The target was EspD, an ESX-1 secretion-associated protein from Actinomycetota; the sequence used may represent only one domain. The site joined a short strand and its adjoining loop to nearby helical surfaces and the C-terminal tail. The binder was a 113-residue nanobody, numbered sequentially rather than by an antibody scheme.

Target sequence: MSDLGQQVGDVSVPESTEEFYAREFTVFNPAGSVGVTCNGRGQISALMLEPEALTNDETLAEEIVAIAGLARAKQRMELRLFTLLSAEAQGRNPDPIDRFCRRTQKLPTPEEYQDMESAEFARRYPA

Starting nanobody: EVQLVESGGGVVQPGGSLRLSCVASRIDVSLYYIAWYRQTPGNQRDWLATIIPSGSTFYADSVKGRFTVSRDNAKNTVYLQMNSLRPEDTALYYCRDIEDNYWGQGTLVTVSS

Folding the sequences together gives this model.
């Protein structure tokens, strides 16, 4: 709600930078027993463990690191979306901003994030 | 407010099949981790299967090969197809939006002759 007087119906209003920084992006393992949160500033800010996750100590740390990596990747994908939407809302040409996101910051697209997630899960949780 | 409604539970004979449905509102199921769990009296909920946004599916060892999770994005619905049912599959079955931690009310499956 960055423009307090104009939000009506299903009209999308772009987030402010402060609102984006306050967002949280959480990724879970498929069982829902391990969750890691990355905030809008790119910091890991929470770890959620169900008791079931604690029964396999030997691989848990590796699982947490993997899920944390995905949470950071998810935040970086959302940063890309936020950056491009904000530029469009300001009437700016998105092309140079997209090149910066892609080439310099190396921020993933939604499809690239989905591929990262699927690949990591296939590696860790084979059929 | 996210709402999940399970249906399709009932009584079935051993070896039979049943398909459960989980209809979601206020979220697009194609963008969320949607999972199935079951619970018997006196026990914690057991995870069974999850579908993630890419369409990939994951299963607990106890149900691999017998249960299949799928989704229909047009109906905003996630399904659990249960085949080769056994008496020990008798339970209350829940769907869950893992990311938001919302649970449905459950649908009862009874496997007995």
């Amino acid at each position: 709600m960055s423009d307090l007087g104009q939000q009506v119906g299903d009209v999308s209003v772009p987030e402010s930078t402060e609102e984006f920084y306050a967002r949280e992006f959480t990724v879970f393992n498929p069982a829902g027993s391990v969750g890691v949160t990355c905030n809008g500033r790119g910091q890991i800010s929470a770890l959620m463990l169900e008791p079931e996750a604690l029964t396999n100590d030997e691989t848990l740390a590796e699982e947490i690191v993997a899920i944390a990596g995905l949470a950071r990747a998810k935040q970086r994908m959302e940063l890309r979306l936020f950056t491009l939407l904000s530029a469009e809302a300001q009437g700016r040409n998105p092309d140079p901003i997209d090149r910066f996101c892609r080439r310099t910051q190396k921020l993933p697209t939604p499809e690239e994030y989905q591929d990262m997630e699927s690949a990591e899960f296939a590696r860790r949780y084979p059929a | 407010e996210v709402q999940l409604v399970e249906s399709g539970g009932g009584v079935v004979q051993p070896g039979g099949s049943l398909r459960l449905s989980c209809v979601a509102s206020r979220i697009d199921v194609s963008l969320y981790y949607i999972a199935w769990y079951r619970q018997t009296p006196g026990n914690q909920r057991d995870w069974l299967a999850t579908i993630i946004p890419s369409g990939s599916t994951f299963y607990a060892d106890s149900v691999k090969g017998r249960f299949t999770v799928s989704r229909d994005n047009a109906k905003n619905t996630v399904y659990l197809q249960m085949n080769s049912l056994r008496p020990e599959d008798t339970a209350l079955y829940y769907c869950r939006d893992i990311e938001d931690n919302y649970w449905g009310q459950g649908t009862l499956v009874t496997v007995s002759s």

All structures and effects on binding were computed, and none was measured experimentally. Each candidate was made by mutating the best nanobody so far, called the reference, and was compared with it.

## Candidate 1

Scoring Ile52→Asn in CDR2 suggested better predicted binding. Ile52 had packed against target Glu117 and Phe121, whereas Asn only grazed Glu117. Binder Trp47 gained packing on target Tyr125, and binder Arg96 a hydrogen bond to the target's Gly32 backbone. Binder Tyr33 stopped packing on Glu117, Ser54 lost its hydrogen bond to target Ser118, and Glu99 its salt bridge to target Lys74. This mixed exchange did not clearly explain the gain. The candidate became the reference.

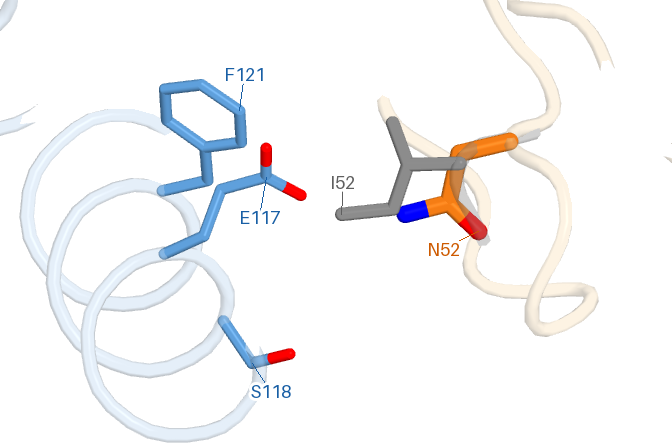
Ile52→Asn near target Glu117, Ser118 and Phe121, with the old side chain in gray, the new one in orange and target residues in blue. Throughout, dashed lines are the polar contacts of just the one model drawn; the text counts only contacts that most of the models share.

## Candidate 2

Under Phe58→Arg in CDR2, the interface was predicted to become much weaker. The Phe ring had rested against target Pro30, Phe121 and Tyr125, and with Arg the nanobody could not be placed reliably. A charged group was probably ill-suited to this largely nonpolar patch. Phe58 was retained.

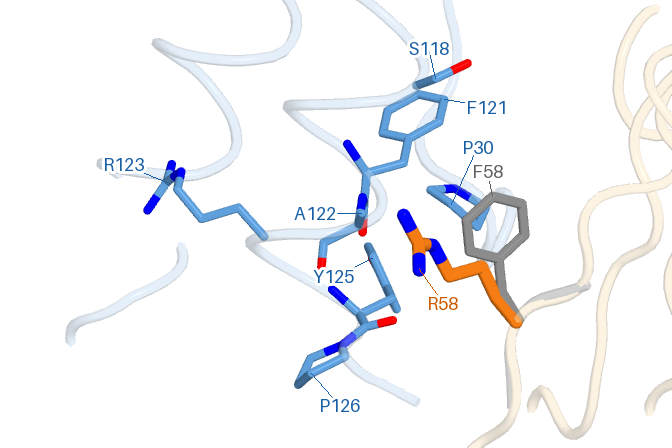
Phe58→Arg, overlaid on the earlier pose, near target Pro30, Phe121 and Tyr125.

## Candidate 3

The computed outcome of Tyr33→Lys in CDR1 was a gain in binding. Tyr33 had hydrogen-bonded to target Glu117 and packed on Phe121. Lys formed a salt bridge with Glu117 instead, and binder Glu99 picked up packing on target Phe28. Pairing the exposed carboxylate with a positive charge plausibly accounted for the improvement, and Lys33 was carried forward.

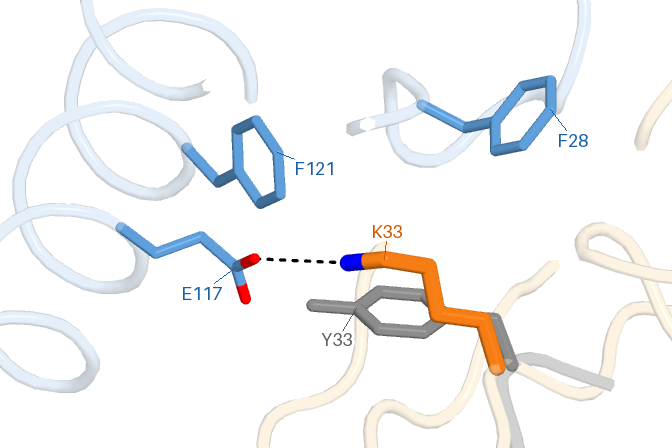
Tyr33→Lys near target Phe28, Glu117 and Phe121.

## Candidate 4

Leu31→Tyr in CDR1 with Ile98→Pro in CDR3 gave far poorer predicted binding. Leu31 had only brushed target Gly5, and Tyr found no consistent partner. Ile98 had packed on target Phe28 and Gly32, whereas Pro lay loosely along Phe28, Pro30, Ala31 and Gly32. Binder Tyr37 gained packing on Ala31, but binder Arg96 lost both its Gly32 hydrogen bond and its salt bridge to target Glu50. Proline may have distorted CDR3, although the mutations were not tested separately. Neither was kept.

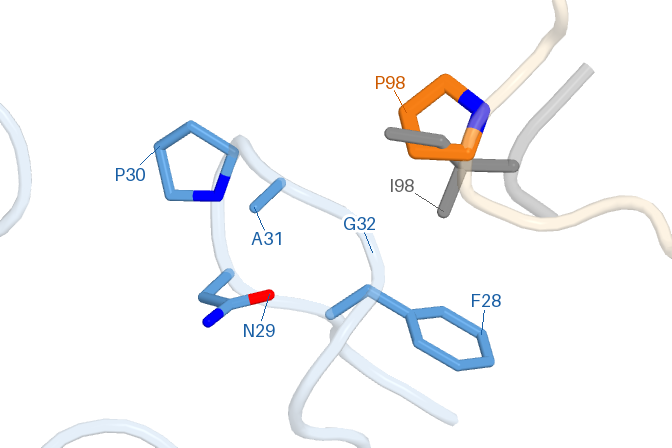
Ile98→Pro beside target Phe28 through Gly32.

## Candidate 5

Under Leu31→Trp and Phe58→Leu together, the modelled interface became much weaker. No dependable binding arrangement emerged. The pair added bulk at a peripheral position and removed the ring that had met target Pro30, Phe121 and Tyr125, and either change could have been responsible. The reference was unchanged.

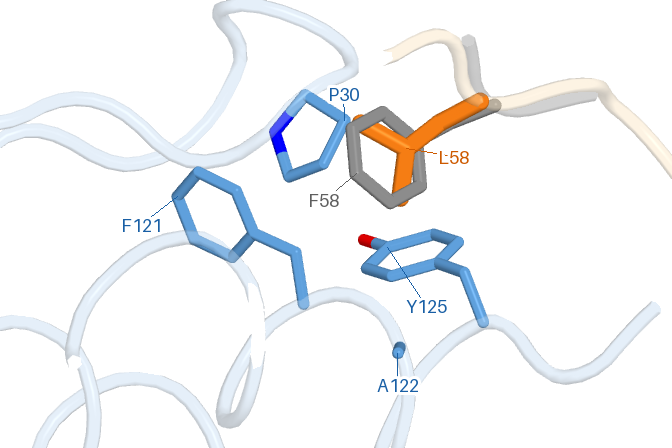
Phe58→Leu near target Pro30, Phe121, Ala122 and Tyr125.

## Candidate 6

The outcome of Asn52→Ser in CDR2 with Asp100→Asn in CDR3 was a predicted gain in binding. Asn52 had lightly touched target Glu117 and Phe121, while Ser made no persistent contact; position 100 made none before or after. Binder Lys33, however, now packed on Phe121. A smaller residue at 52 may have given it room, or removing a negative charge may have suited this acidic target. The contributions could not be separated, and both mutations entered the reference.

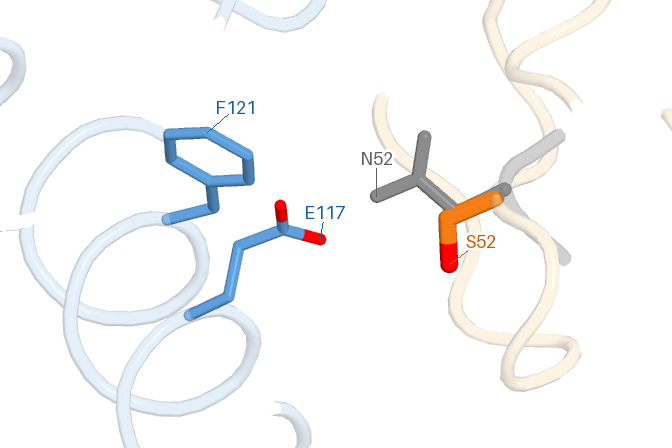
Asn52→Ser near target Glu117 and Phe121.

## Candidate 7

Scoring Phe58→His suggested poorer predicted binding. His packed on the same target residues, Pro30, Phe121 and Tyr125, so no lost contact explained the decline. Its more polar ring may have been costlier to bury against them. Phe58 stayed.

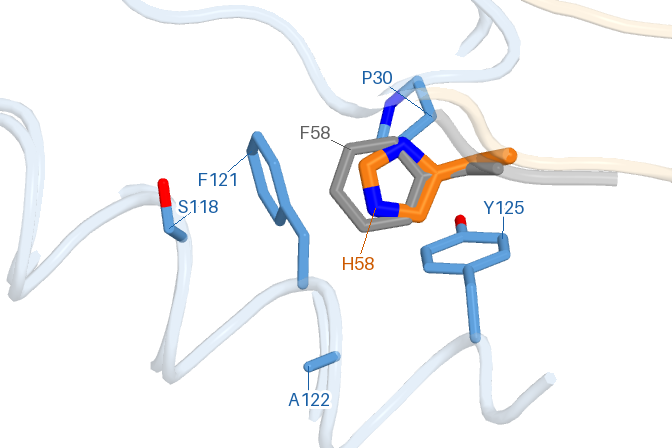
Phe58→His near target Pro30, Phe121 and Tyr125.

## Candidate 8

Under Ser54→Thr in CDR2, the modelled interface became neither stronger nor weaker. In the reference, Ser54 was again hydrogen-bonded to target Ser118; Thr packed on target Gln114 instead. Hydrogen bonds from binder Ser56 to Ser118 and from binder Trp47 to the target's Pro30 backbone also disappeared. The new packing may have offset these losses, but the mutation was not adopted.

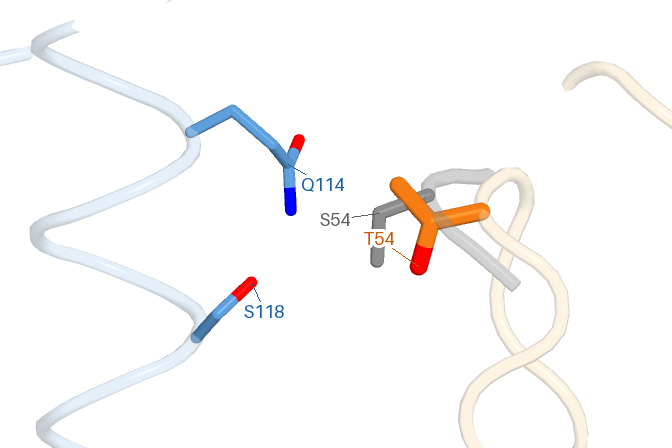
Ser54→Thr near target Gln114 and Ser118.

## Candidate 9

The predicted outcome of Ile98→Ser was a large loss of binding. Ser barely reached target Phe28 and no longer packed on Gly32. The nanobody shifted, separating binder Glu99 from Phe28 and breaking the bond between binder Ser56 and target Ser118. The nonpolar bulk of Ile probably helped seat CDR3 against the strand and loop, and Ile98 was retained.

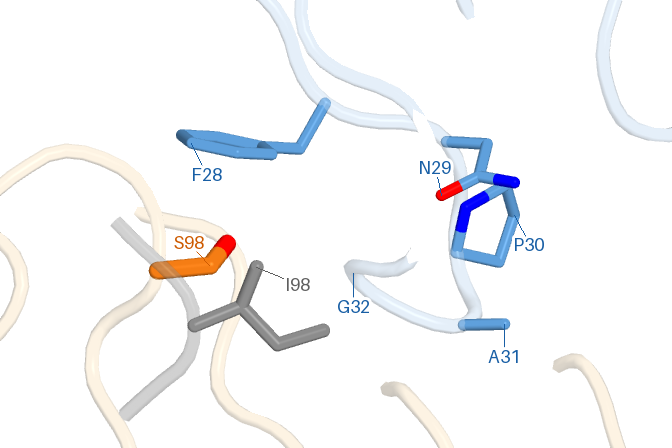
Ile98→Ser beside target Phe28 through Gly32.

## Candidate 10

Scoring Phe58→Leu with Ile98→Phe suggested far poorer predicted binding. The model gave no trustworthy placement for this candidate. Both substitutes were hydrophobic, but they reshaped two packing sites at once, one at target Pro30, Phe121 and Tyr125 and the other at Phe28 and Gly32. Neither could be blamed individually, and both were discarded.

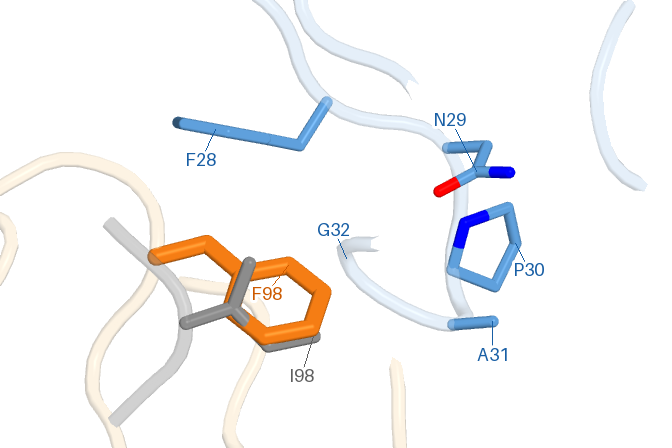
Ile98→Phe beside target Phe28 through Gly32.

## Candidate 11

Under Thr50→Val and Phe58→Ile, both in CDR2, the interface was predicted to weaken greatly. Thr50 had packed on target Pro30 and hydrogen-bonded to its backbone, a bond that the similarly shaped Val side chain could not make. Phe58 had also covered Pro30. Disturbing both may explain why no convincing pose was found, though neither change was isolated. The reference stood.

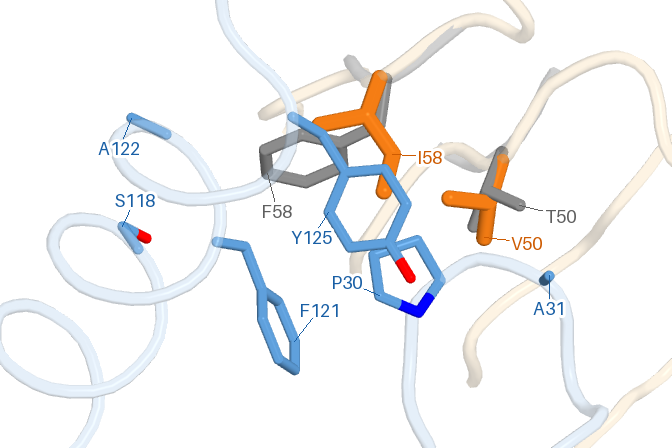
Thr50→Val and Phe58→Ile, overlaid on the earlier pose, near target Pro30, Ala31, Phe121 and Tyr125.

## Candidate 12

The computed outcome of Ile98→Leu was a loss of binding. Leu still packed on target Phe28 and Gly32, and binder Lys33 gained a hydrogen bond to the Phe28 backbone. However, binder Arg96 lost its salt bridge to target Glu50, and binder Glu99 stopped packing on Phe28 and lay near the like-charged target Glu117. Moving the side-chain branch point apparently unsettled the neighbouring CDR3 residues. Ile98 remained.

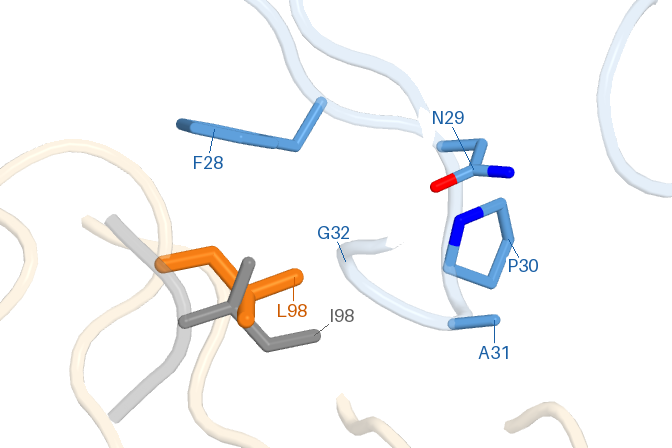
Ile98→Leu beside target Phe28 through Gly32.

## Candidate 13

Scoring Phe58→Tyr suggested essentially unchanged predicted binding. Tyr preserved the packing on target Pro30, Phe121 and Tyr125, and its hydroxyl found no new partner. The shared benzene ring probably sufficed for this patch. With no advantage shown, Phe58 was kept.

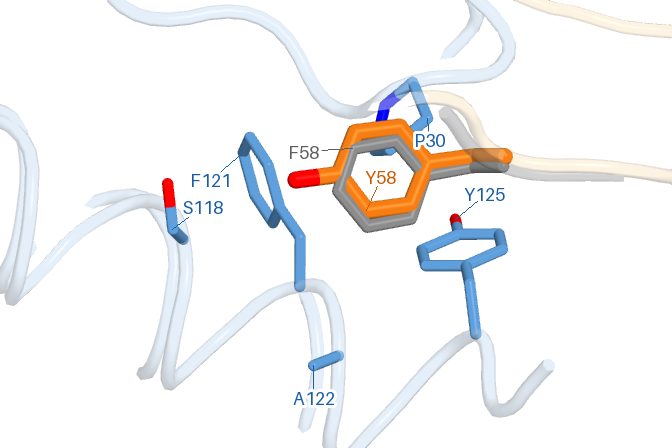
Phe58→Tyr near target Pro30, Phe121 and Tyr125.

## Candidate 14

Under Arg96→Tyr in CDR3, the modelled interface became weaker. Arg96 had paired with target Glu50 and hydrogen-bonded to the Gly32 backbone, whereas Tyr made no lasting contact. The long, positively charged side chain evidently served both partners in a way the neutral ring could not. The mutation was dropped.

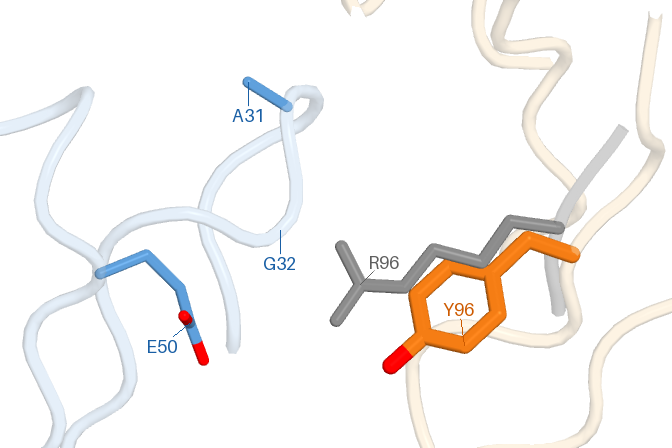
Arg96→Tyr near target Ala31, Gly32 and Glu50.

## Candidate 15

The outcome of Ile98→Met was a large predicted loss of binding. Met packed on target Phe28 but not Gly32, and binder Glu99 approached the like charge of target Glu117. Farther away, binder Trp47 left target Tyr125, while binder Ser56 and Lys64 lost hydrogen bonds to target Ser118 and the Pro126 backbone, respectively. A flexible, unbranched chain may have braced the interface less well than Ile, which was retained.

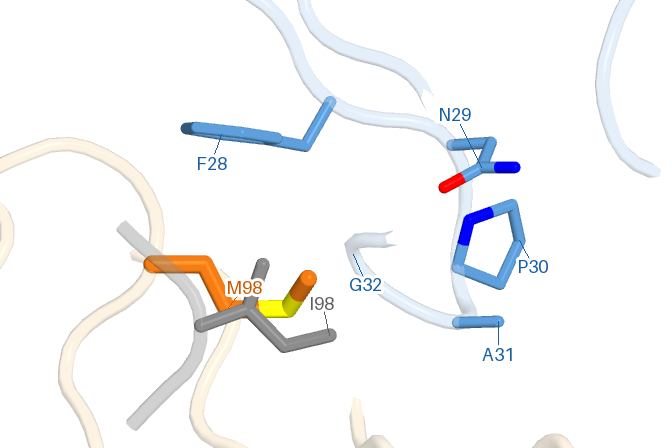
Ile98→Met beside target Phe28 through Gly32.

## Candidate 16

Scoring Lys33→Tyr with Ile98→Tyr suggested far poorer predicted binding. The complex could not be modelled with confidence. Tyr33 gave up the charge that had paired with target Glu117, and Tyr98 introduced a large ring where Ile had met target Phe28 and Gly32. Earlier designs had docked with Tyr33, casting some suspicion on Tyr98, but it was not tested alone. Neither was carried forward.

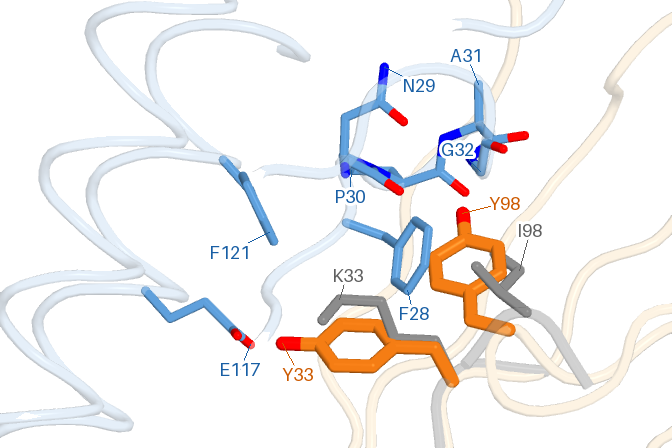
Lys33→Tyr and Ile98→Tyr, overlaid on the earlier pose, near target Phe28, Gly32, Glu117 and Phe121.

## Candidate 17

Under Phe58→Val, the interface was predicted to remain about as strong. Although smaller, Val still packed on target Pro30, Phe121 and Tyr125. The patch therefore seemed to need a nonpolar surface more than an aromatic ring, which cautioned against blaming the earlier Leu58 and Ile58 results on loss of the ring. The reference kept Phe58.

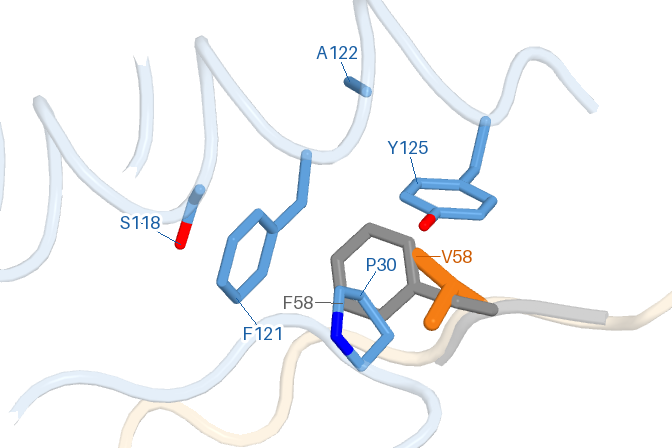
Phe58→Val near target Pro30, Phe121 and Tyr125.

## Candidate 18

The computed outcome of Ser54→Tyr was no real change in binding. The hydrogen bond to target Ser118 gave way to packing on Gln114 and Glu117. As with Thr, this part of the helix appeared to accept packing in place of a polar contact. Ser54 was retained.

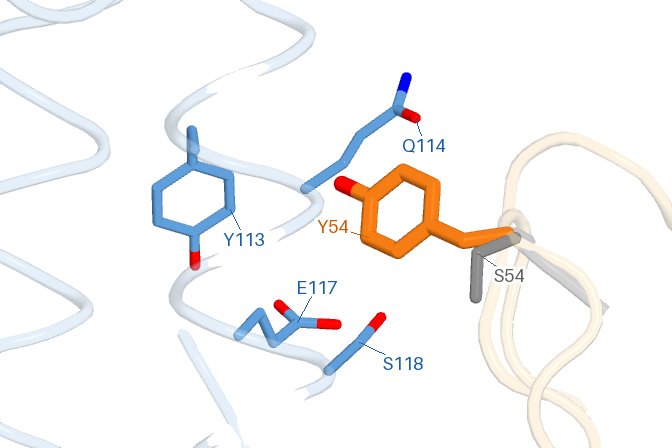
Ser54→Tyr near target Gln114, Glu117 and Ser118.

## Final design

The best design was candidate 6, with far better predicted binding than the starting nanobody and a confidently modelled interface. It carried Tyr33→Lys, Ile52→Ser (by way of Asn) and Asp100→Asn.

Final nanobody: EVQLVESGGGVVQPGGSLRLSCVASRIDVSLYKIAWYRQTPGNQRDWLATISPSGSTFYADSVKGRFTVSRDNAKNTVYLQMNSLRPEDTALYYCRDIENNYWGQGTLVTVSS

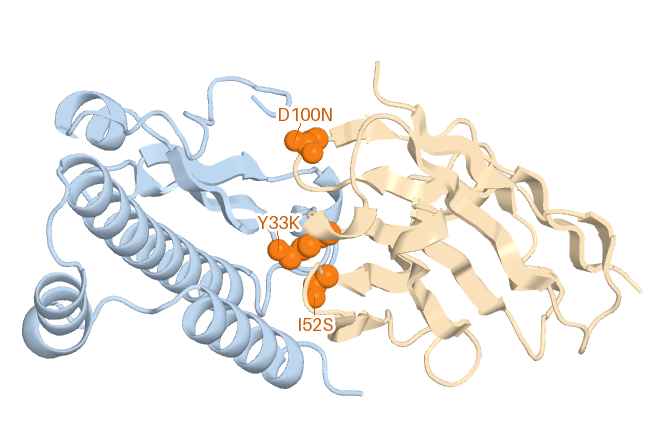
The final complex, with the target in pale blue, the binder in pale orange and side chains differing from the start as orange spheres.

## What the predictions favored

The target's Phe28–Gly32 segment lay at the centre of the interface. Binder Trp47 and Thr50 packed on Pro30 and hydrogen-bonded to its backbone, while binder Tyr37 bonded to the Ala31 backbone. Against Phe28 and Gly32, the predictions favored Ile at binder position 98: even Leu was worse, and Met and Ser were much worse. Against target Pro30, Phe121 and Tyr125, they favored a largely nonpolar residue at position 58, with Phe, Tyr and Val comparable.

Positive charges were preferred opposite the target's glutamates, with binder Lys33 facing Glu117 and Arg96 facing Glu50. Small polar residues at binder position 52 accompanied predicted gains despite making little contact, and position 54 accepted Ser, Thr or Tyr alike.

The predictions argued against His and especially Arg at position 58, Tyr in place of either positive charge, and replacing Ile98, which tended to disturb contacts well beyond its own.